# Fitting a nanobody to L-rhamnose mutarotase

How can a binder cover oily side chains while satisfying the charges scattered among them? That is the problem posed by this mostly helical site on L-rhamnose mutarotase from Bacteroidota. Its leucines and aromatic rings lie beside acidic and basic groups, which are costly to shield from water unless they gain a partner.

Target sequence: MKRFCLTLDLKNDPELIKTYEHYHSRQAIWPEVIEGIKACGIYSMDIYRADTRLAMILEAQDDFELDAGFAKMSELPRQKEWAALMNRFQQKPPFAKPGEHWVPMQQIFELYGE

Starting nanobody: QVQLVESGGGSVQPGGSLRLSCVVSGYTDLFFYMGWFRQVPGKGLEWVSGINTVFGTTYYADSVKGRFTISQDNAKNTVYLQMNSLKPEDTAMYYCAAGVSRTRDPEKMEYWGKGTQVTVSS

Here is the predicted structure of the unmutated complex.
């Protein structure tokens, strides 16, 4: 099992932030988003927010790679439409490189690892 | 493509009522605020009313509070403006507009209808 941590920002608009969280609720999340995540071998995905900063922690199968896995997901039903919706709320962190959206975070500590 | 089509305009006497409709077609998941604006010839656009389409919160210009009611029917992708106790100064071309956030500034709205005329006269 592989674990990844990624970060992204939200636009600094309280109504947009509230709407973003609404779309991640059980009532409003698109079924296709859930199915797309599962189809790419992702076993868990949690998203956390502090103010305008997001952190995503995902766990996936051993052969999962971020770039290839997200590229595969983007071709599944309604994923492009979901990305377009998410772009209304999201913005790149100031340290994102050109072309980056969700920015992978470097692990700096692991209690039981090497 | 997002398209907005207004209807329900017409001529009424002072004190009368009209109900405007704005039917939205296309990919509606991209915007979360609908507004009504109006324009008298030779004047700028004036914000009248708005609604947050996700949570249903409504907003009104002071000049129409208590007389106008904005509402939505998401099953029909339609926003309504019920206009009661109409006055001659309510005479204008009425436009619906869509965007992502509450604003009174027409330049911040992303999609516009073509308008429907409301005329209040004796």
């Amino acid at each position: 099992m592989k674990r990844f941590c990624l970060t992204l920002d939200l636009k600094n608009d309280p109504e947009l932030i509230k709407t973003y969280e609404h779309y991640h609720s059980r009532q409003a999340i698109w079924p296709e988003v859930i199915e797309g995540i599962k189809a790419c071998g992702i076993y868990s995905m949690d998203i956390y927010r502090a103010d305008t900063r997001l952190a995503m922690i995902l766990e996936a199968q051993d052969d999962f790679e971020l770039d290839a896995g997200f590229a595969k997901m983007s071709e599944l039903p309604r994923q492009k439409e979901w990305a377009a919706l998410m772009n209304r709320f999201q913005q790149k962190p100031p340290f994102a490189k050109p072309g980056e959206h969700w920015v992978p975070m470097q692990q700096i500590f692991e209690l039981y690892g090497e | 493509q997002v398209q907005l089509v207004e209807s329900g305009g017409g001529s009424v006497q002072p004190g009368g009522s009209l109900r405007l409709s704005c039917v939205v077609s296309g990919y509606t998941d991209l915007f979360f605020y609908m507004g009504w604006f109006r324009q008298v010839p030779g004047k700028g656009l004036e914000w009248v009313s708005g609604i947050n389409t996700v949570f249903g919160t409504t907003y009104y210009a002071d000049s129409v509070k208590g007389r106008f009611t904005i509402s939505q029917d998401n099953a029909k992708n339609t926003v309504y403006l019920q206009m009661n106790s109409l006055k001659p100064e309510d005479t204008a071309m009425y436009y619906c507009a869509a965007g992502v956030s509450r604003t009174r500034d027409p330049e911040k709205m992303e999609y516009w209808g073509k308008g429907t005329q409301v005329t209040v006269s004796s």

Residues are numbered sequentially along each chain, without an antibody numbering scheme, and CDR1, CDR2 and CDR3 are the nanobody's binding loops. Every structure and every change in binding described here is a computed prediction, not a measurement. Each trial mutates the running best, initially the starting nanobody, and is compared with it.

## Around the target's Arg88 and Asp13

Q: Trial 1 combines Y59V in CDR2 with E110I in CDR3. How does the design fare?

A: It ranks worse. The binder's Tyr59 starts out hydrogen-bonded to the target's Glu15, and its Glu110 forms a salt bridge with the target's Arg88. Neither new side chain can make such bonds, and the variant cannot be placed reliably. Either loss could be responsible.

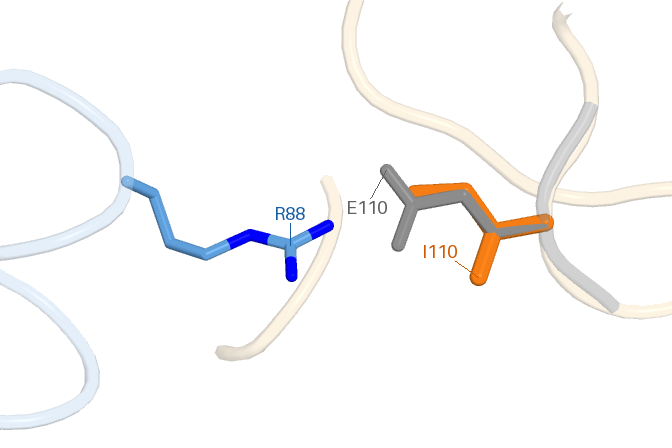
E110I near the target's Arg88, with the variant laid onto the earlier pose; in close-ups the old side chain is gray, the new one orange and target residues blue. The close-ups each come from a single predicted structure, whose polar contacts are dashed; some don't hold up in repeat predictions, and the text doesn't count them.

Q: What follows in trial 2, with Y27S in CDR1 and S101F in CDR3?

A: Predicted binding is greatly reduced. The binder's Tyr27 has no lasting contact to lose, whereas Ser101 hydrogen-bonds to the target's Asp13, which phenylalanine's side chain cannot do. That makes S101F a suspect, but the mutations come together and the variant's position is uncertain.

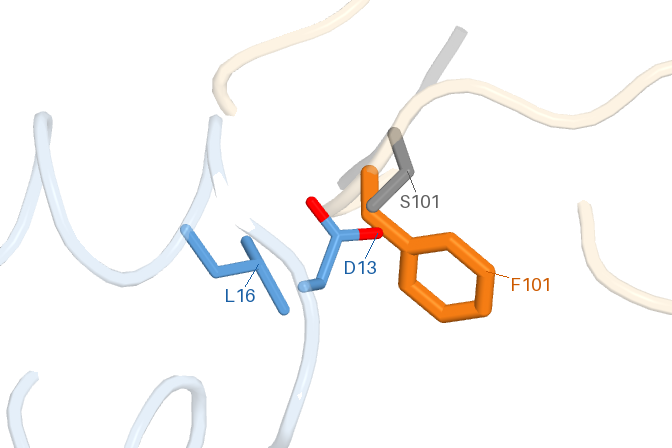
S101F with the target's Asp13 and Leu16.

Q: Trial 3 makes E110D alone. What is the effect?

A: The nanobody is expected to be a weaker binder. Aspartate keeps the negative charge but is one carbon shorter, so it may struggle to reach the target's Arg88. With no dependable model of the complex, this remains an inference, though charge alone appears insufficient.

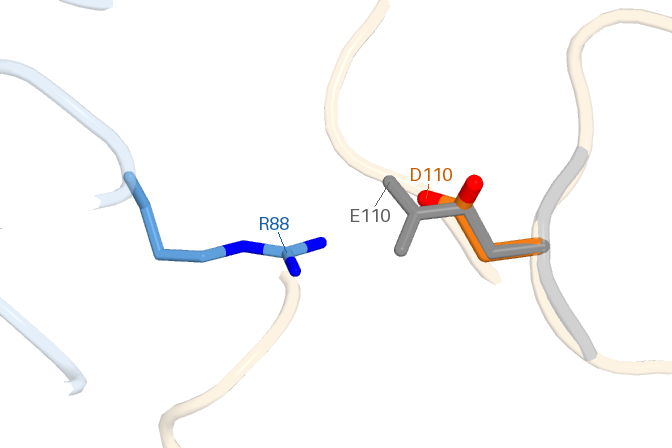
E110D near the target's Arg88, with the variant laid onto the earlier pose.

## CDR1 and the neighbouring loops

Q: Where does trial 4, L30Q in CDR1 with F55W in CDR2, stand?

A: It ranks worse. The binder's Leu30 rests against the target's Ala84 and Arg88, while Phe55 covers Lys18, Thr19 and His22 on another helix. Glutamine adds polarity to one patch and tryptophan adds bulk to the other. No clear binding arrangement emerges, and the two effects cannot be separated.

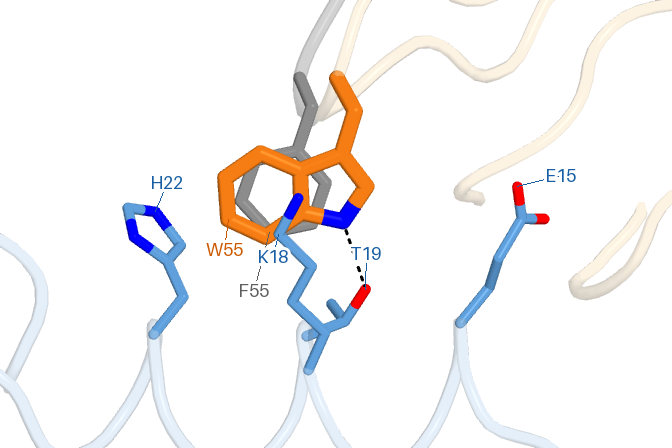
F55W with the target's Glu15, Lys18, Thr19 and His22.

Q: What does Y27N do in trial 5?

A: Predicted binding is essentially unchanged. Neither tyrosine nor asparagine at this CDR1 position stays in touch with the target, so the ring appears dispensable. The mutation is not carried forward.

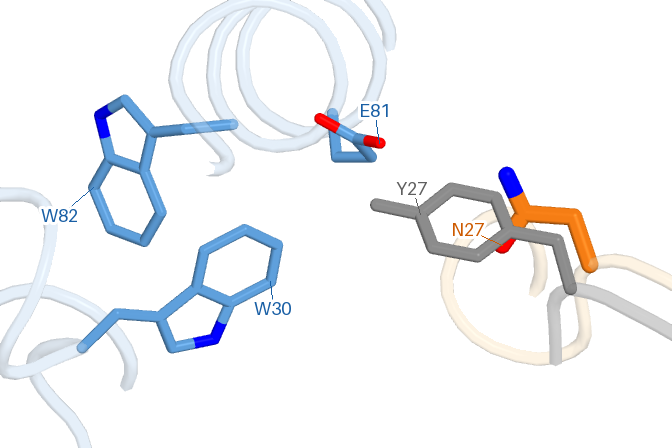
Y27N with the target's Trp30, Glu81 and Trp82.

Q: And M109Y, in CDR3, in trial 6?

A: The design ranks about the same. Although it adjoins the binder's Glu110, position 109 makes no persistent target contact as methionine or as tyrosine. The added ring seems to have nothing to engage, and Met109 stays.

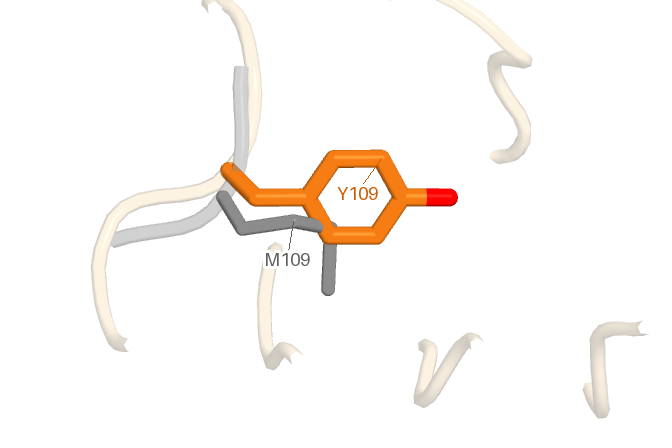
M109Y, with no target residue close enough to be drawn.

Q: Trial 7 pairs Y27H with S101F. What results?

A: A much weaker binder is expected, with no trustworthy placement on the target. Once again the binder gives up the Ser101 hydroxyl that bonds to the target's Asp13. Since S101F is shared with trial 2 and position 27 tolerates asparagine, suspicion of Phe101 grows, although it is never tested alone.

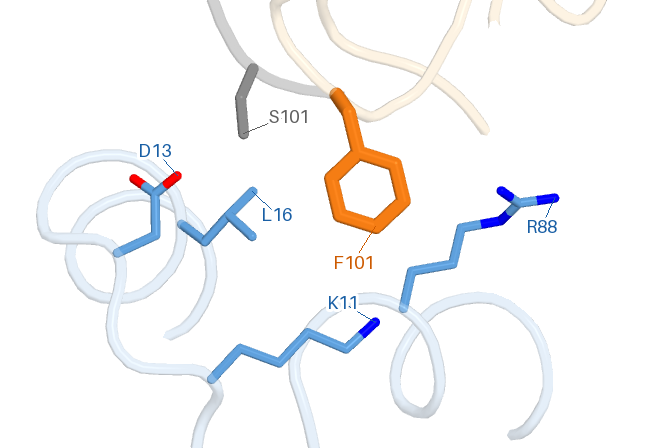
S101F with the target's Lys11, Asp13, Leu16 and Arg88.

Q: How does L30K, in trial 8, compare with the running best?

A: Predicted binding is reduced. The binder's Lys30 retains the backbone hydrogen bond to the target's Arg88 but loses leucine's side-chain packing with Ala84 and Arg88. A flexible, charged chain probably fits this spot less snugly, and it may also be repelled by the arginine.

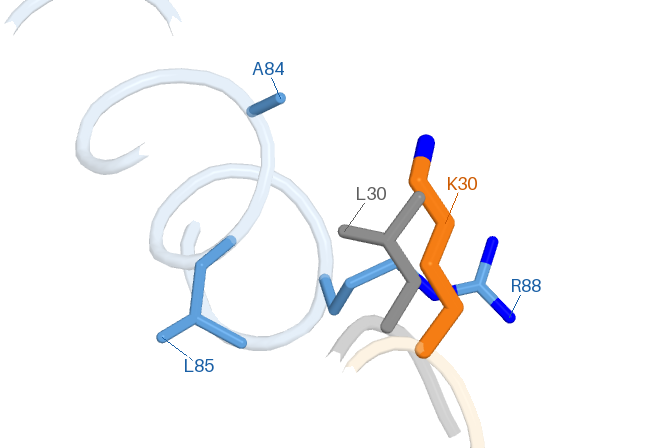
L30K with the target's Ala84, Leu85 and Arg88.

Q: Trial 9 brings together D29F in CDR1 and S101Y in CDR3. How does it rank?

A: It ranks better and becomes the running best, carrying both mutations forward. The binder's Asp29 only grazes the target's Trp30, Arg78 and Leu85, whereas Phe29 settles against Trp30, Glu81 and Leu85. A ring plausibly suits this largely nonpolar patch, and the swap removes a negative charge near Glu81.

The binder's Tyr101 trades serine's hydrogen bond for packing against the target's Asp13 and Leu16. Position 101 can therefore hold a ring, at least alongside Phe29. Tyrosine's hydroxyl might suit the polar surroundings better than bare phenylalanine, but neither mutation can be credited individually.

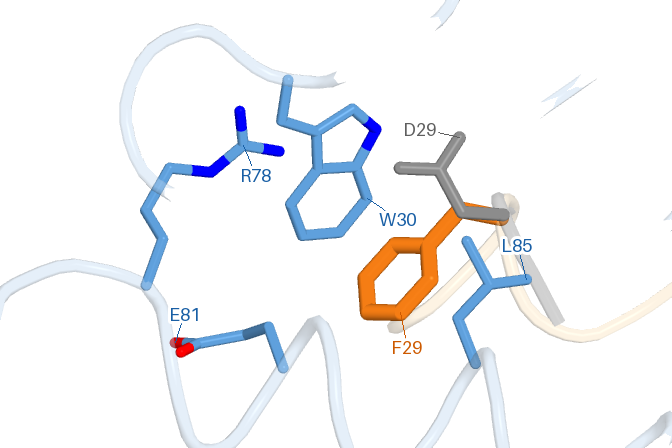
D29F with the target's Trp30, Arg78, Glu81 and Leu85.

Q: What happens with L30I and F32Y, both in CDR1, in trial 10?

A: Predicted binding falls sharply, and the complex cannot be modelled with confidence. In the running best, the binder's Phe32 nestles among the target's Leu16, Thr19, Leu85, Arg88 and Phe89, bridging both helices. Tyrosine may push a hydroxyl into this oily hollow. Isoleucine branches closer to the backbone than Leu30 and could disturb its fit beside the target's Ala84. Either might account for the drop.

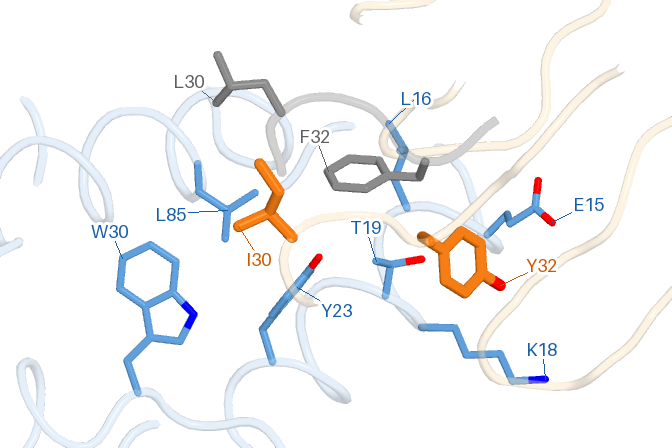
F32Y and L30I with the target's Glu15, Leu16, Lys18, Thr19, Tyr23, Trp30 and Leu85.

Q: Trial 11 makes F32L and F55S. What is the outcome?

A: It ranks far worse. Leucine offers less surface than the binder's Phe32 for filling the hollow, and serine has little to replace Phe55 over the target's Lys18, Thr19 and His22. Lost packing is a likely cause, but the binding arrangement is unresolved and each mutation's share is unknown.

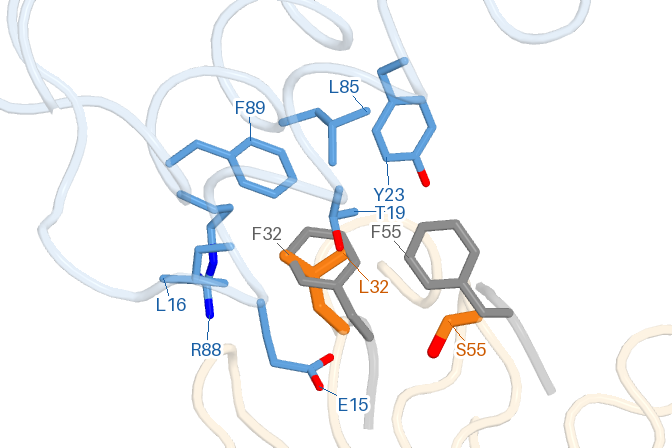
F32L and F55S with the target's Glu15, Leu16, Thr19, Tyr23, Leu85, Arg88 and Phe89.

Q: How do F29N and L30Q fare in trial 12?

A: This variant is expected to be a far weaker binder. Polar amides replace the nonpolar pair that covers the target's Trp30, Glu81, Ala84 and Leu85. Amides are generally harder to strip of water, which may be why no convincing complex is found. The trial does not isolate either position.

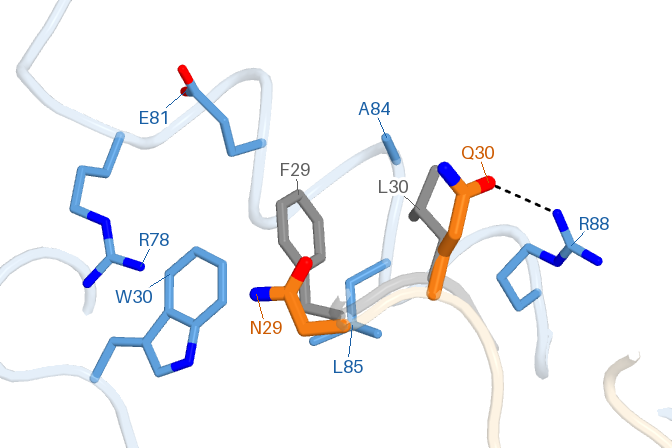
F29N and L30Q with the target's Trp30, Arg78, Glu81, Ala84, Leu85 and Arg88.

## Beside the target's Glu15

Q: What comes of R102T, in CDR3, in trial 13?

A: Predicted binding is improved, and this becomes the running best, with Thr102 joining Phe29 and Tyr101. The binder's Arg102 forms a salt bridge with the target's Glu15, and threonine makes a hydrogen bond to the same residue. That exchange alone does not explain the gain. Perhaps a short, neutral side chain costs less to immobilize and dehydrate while still giving the glutamate a partner.

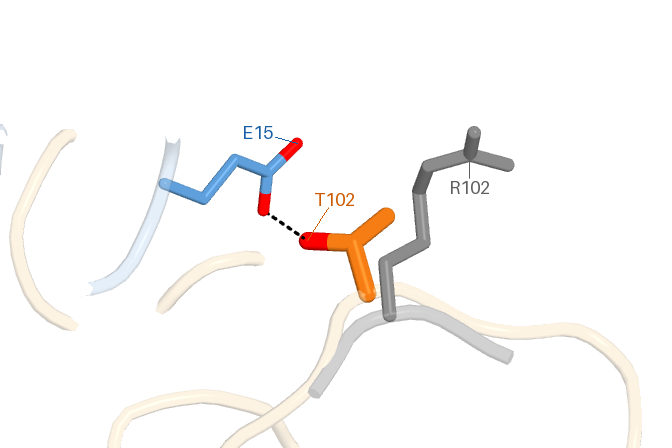
R102T with the target's Glu15.

Q: Trial 14 makes N52S in CDR2. Where does that leave the design?

A: It ranks worse. The binder's Asn52 only brushes the target's Glu15, and the shorter serine has no sustained target contact. So faint a contact hardly explains the result; asparagine may also help hold CDR2 in shape.

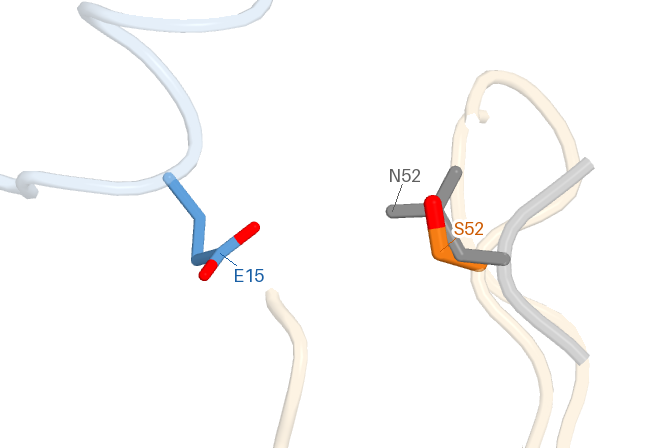
N52S with the target's Glu15.

## The helical faces

Q: What do L30A and F32W do together in trial 15?

A: Predicted binding is greatly reduced, and the nanobody's placement becomes uncertain. The binder's Leu30 now lies against the target's Ala84, Leu85 and Arg88, a surface too broad for alanine to cover. Tryptophan may meanwhile overfill the hollow occupied by Phe32. Either change, or both, could matter.

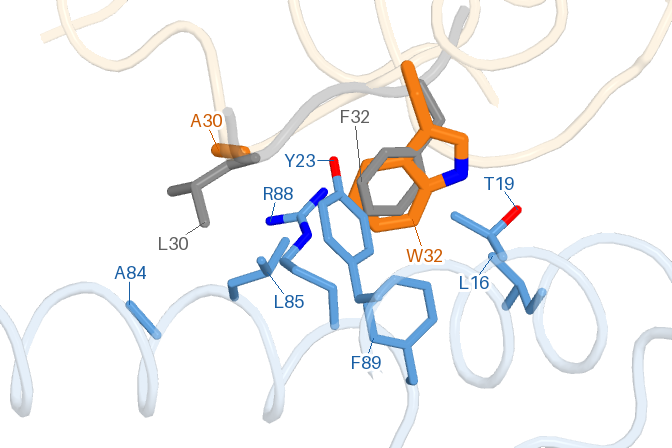
F32W and L30A with the target's Leu16, Thr19, Tyr23, Ala84, Leu85, Arg88 and Phe89.

Q: Trial 16 combines F55L with Y101H. How does it compare?

A: A weaker binder is expected. The binder's Leu55 still covers the target's Lys18, Thr19 and His22, but His101 only skims Asp13 and Leu16, where tyrosine sits closely.

Contacts also shift elsewhere. The binder gains hydrogen bonds from Asn52 to the target's Thr19 and from Tyr59 to Glu15, and its Val54 reaches Tyr23. Its Phe29 and Leu30 both lose the target's Leu85, and Phe32 loses Arg88. The new bonds apparently do not make up for the lost packing, though neither mutation can be singled out.

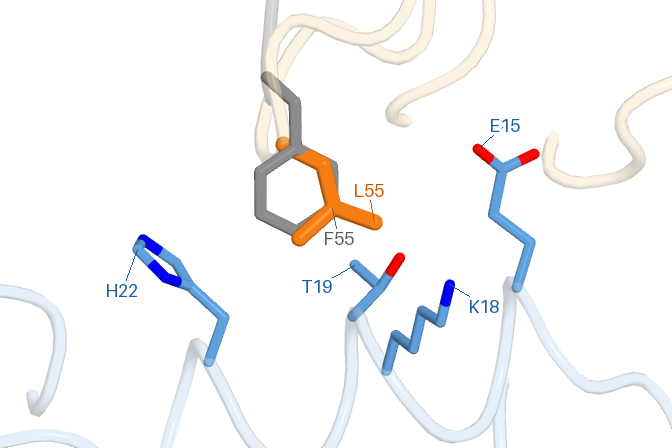
F55L with the target's Glu15, Lys18, Thr19 and His22.

Q: What is the effect of L30T in trial 17?

A: The design ranks far worse. The binder's Thr30 keeps both the backbone hydrogen bond and some packing with the target's Arg88, and its Val100 gains contact with that arginine. Contact between position 30 and the target's Ala84 and Leu85 disappears, however, suggesting that leucine's nonpolar reach is what counts.

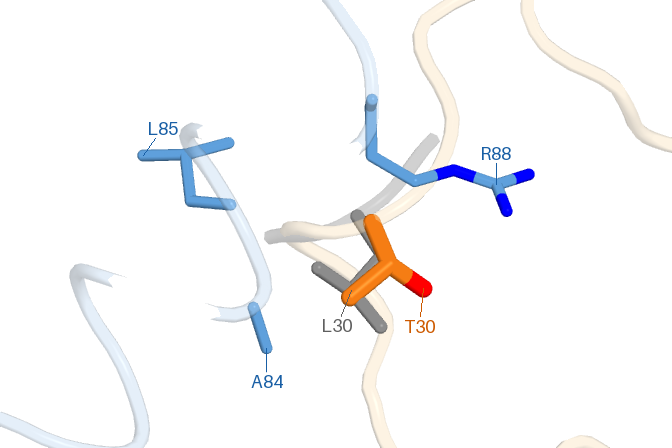
L30T with the target's Ala84, Leu85 and Arg88.

Q: And L30D in trial 18?

A: Predicted binding is again much reduced. Despite its charge, the binder's Asp30 forms no salt bridge with the target's Arg88 and keeps only the backbone hydrogen bond. Its neighbours loosen too: Phe29 loses the target's Glu81, Phe32 loses Thr19, and Val54 loses His22. A carboxylate on this nonpolar patch seems to unsettle the wider interface.

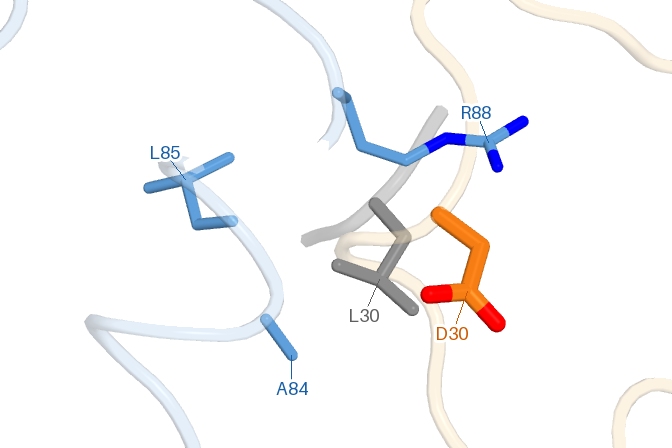
L30D with the target's Ala84, Leu85 and Arg88.

## The whole interface

The overall best is the design from trial 13, carrying D29F, S101Y and R102T. It ranks far better than the start, and its predicted interface is moderately confident.

Final nanobody: QVQLVESGGGSVQPGGSLRLSCVVSGYTFLFFYMGWFRQVPGKGLEWVSGINTVFGTTYYADSVKGRFTISQDNAKNTVYLQMNSLKPEDTAMYYCAAGVYTTRDPEKMEYWGKGTQVTVSS

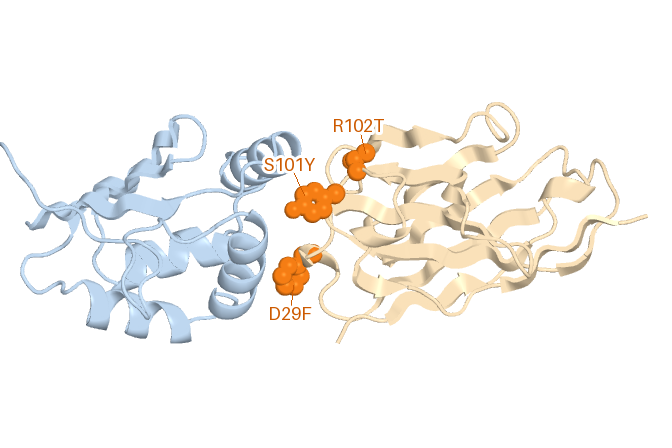
The whole final complex, with the target pale blue, the binder pale orange and side chains that differ from the start as orange spheres.

The predictions favor a nonpolar CDR1 core, with Phe29 against the target's Trp30, Glu81 and Leu85, Leu30 across Ala84, Leu85 and Arg88, and Phe32 between the helices. The evidence is firmest for Leu30, where lysine, threonine and aspartate each rank lower despite keeping the backbone hydrogen bond. Phe29 and Phe32 are supported by their contacts and by paired mutations only.

Around this core, the favored binder lays Val54 and Phe55 over the target's Thr19 and His22, and keeps Asn52. In CDR3 it uses Tyr101 against the target's Asp13 and Leu16, a short hydrogen-bonding Thr102 for Glu15, and Glu110, long enough to pair with Arg88. The changes tried alone at binder positions 27 and 109 make little difference.

The predictions argue against small, polar or charged residues at binder position 30 and against shortening Asn52 or Glu110. More tentatively, they discourage replacing Phe32 or Phe55, or putting phenylalanine or histidine at 101.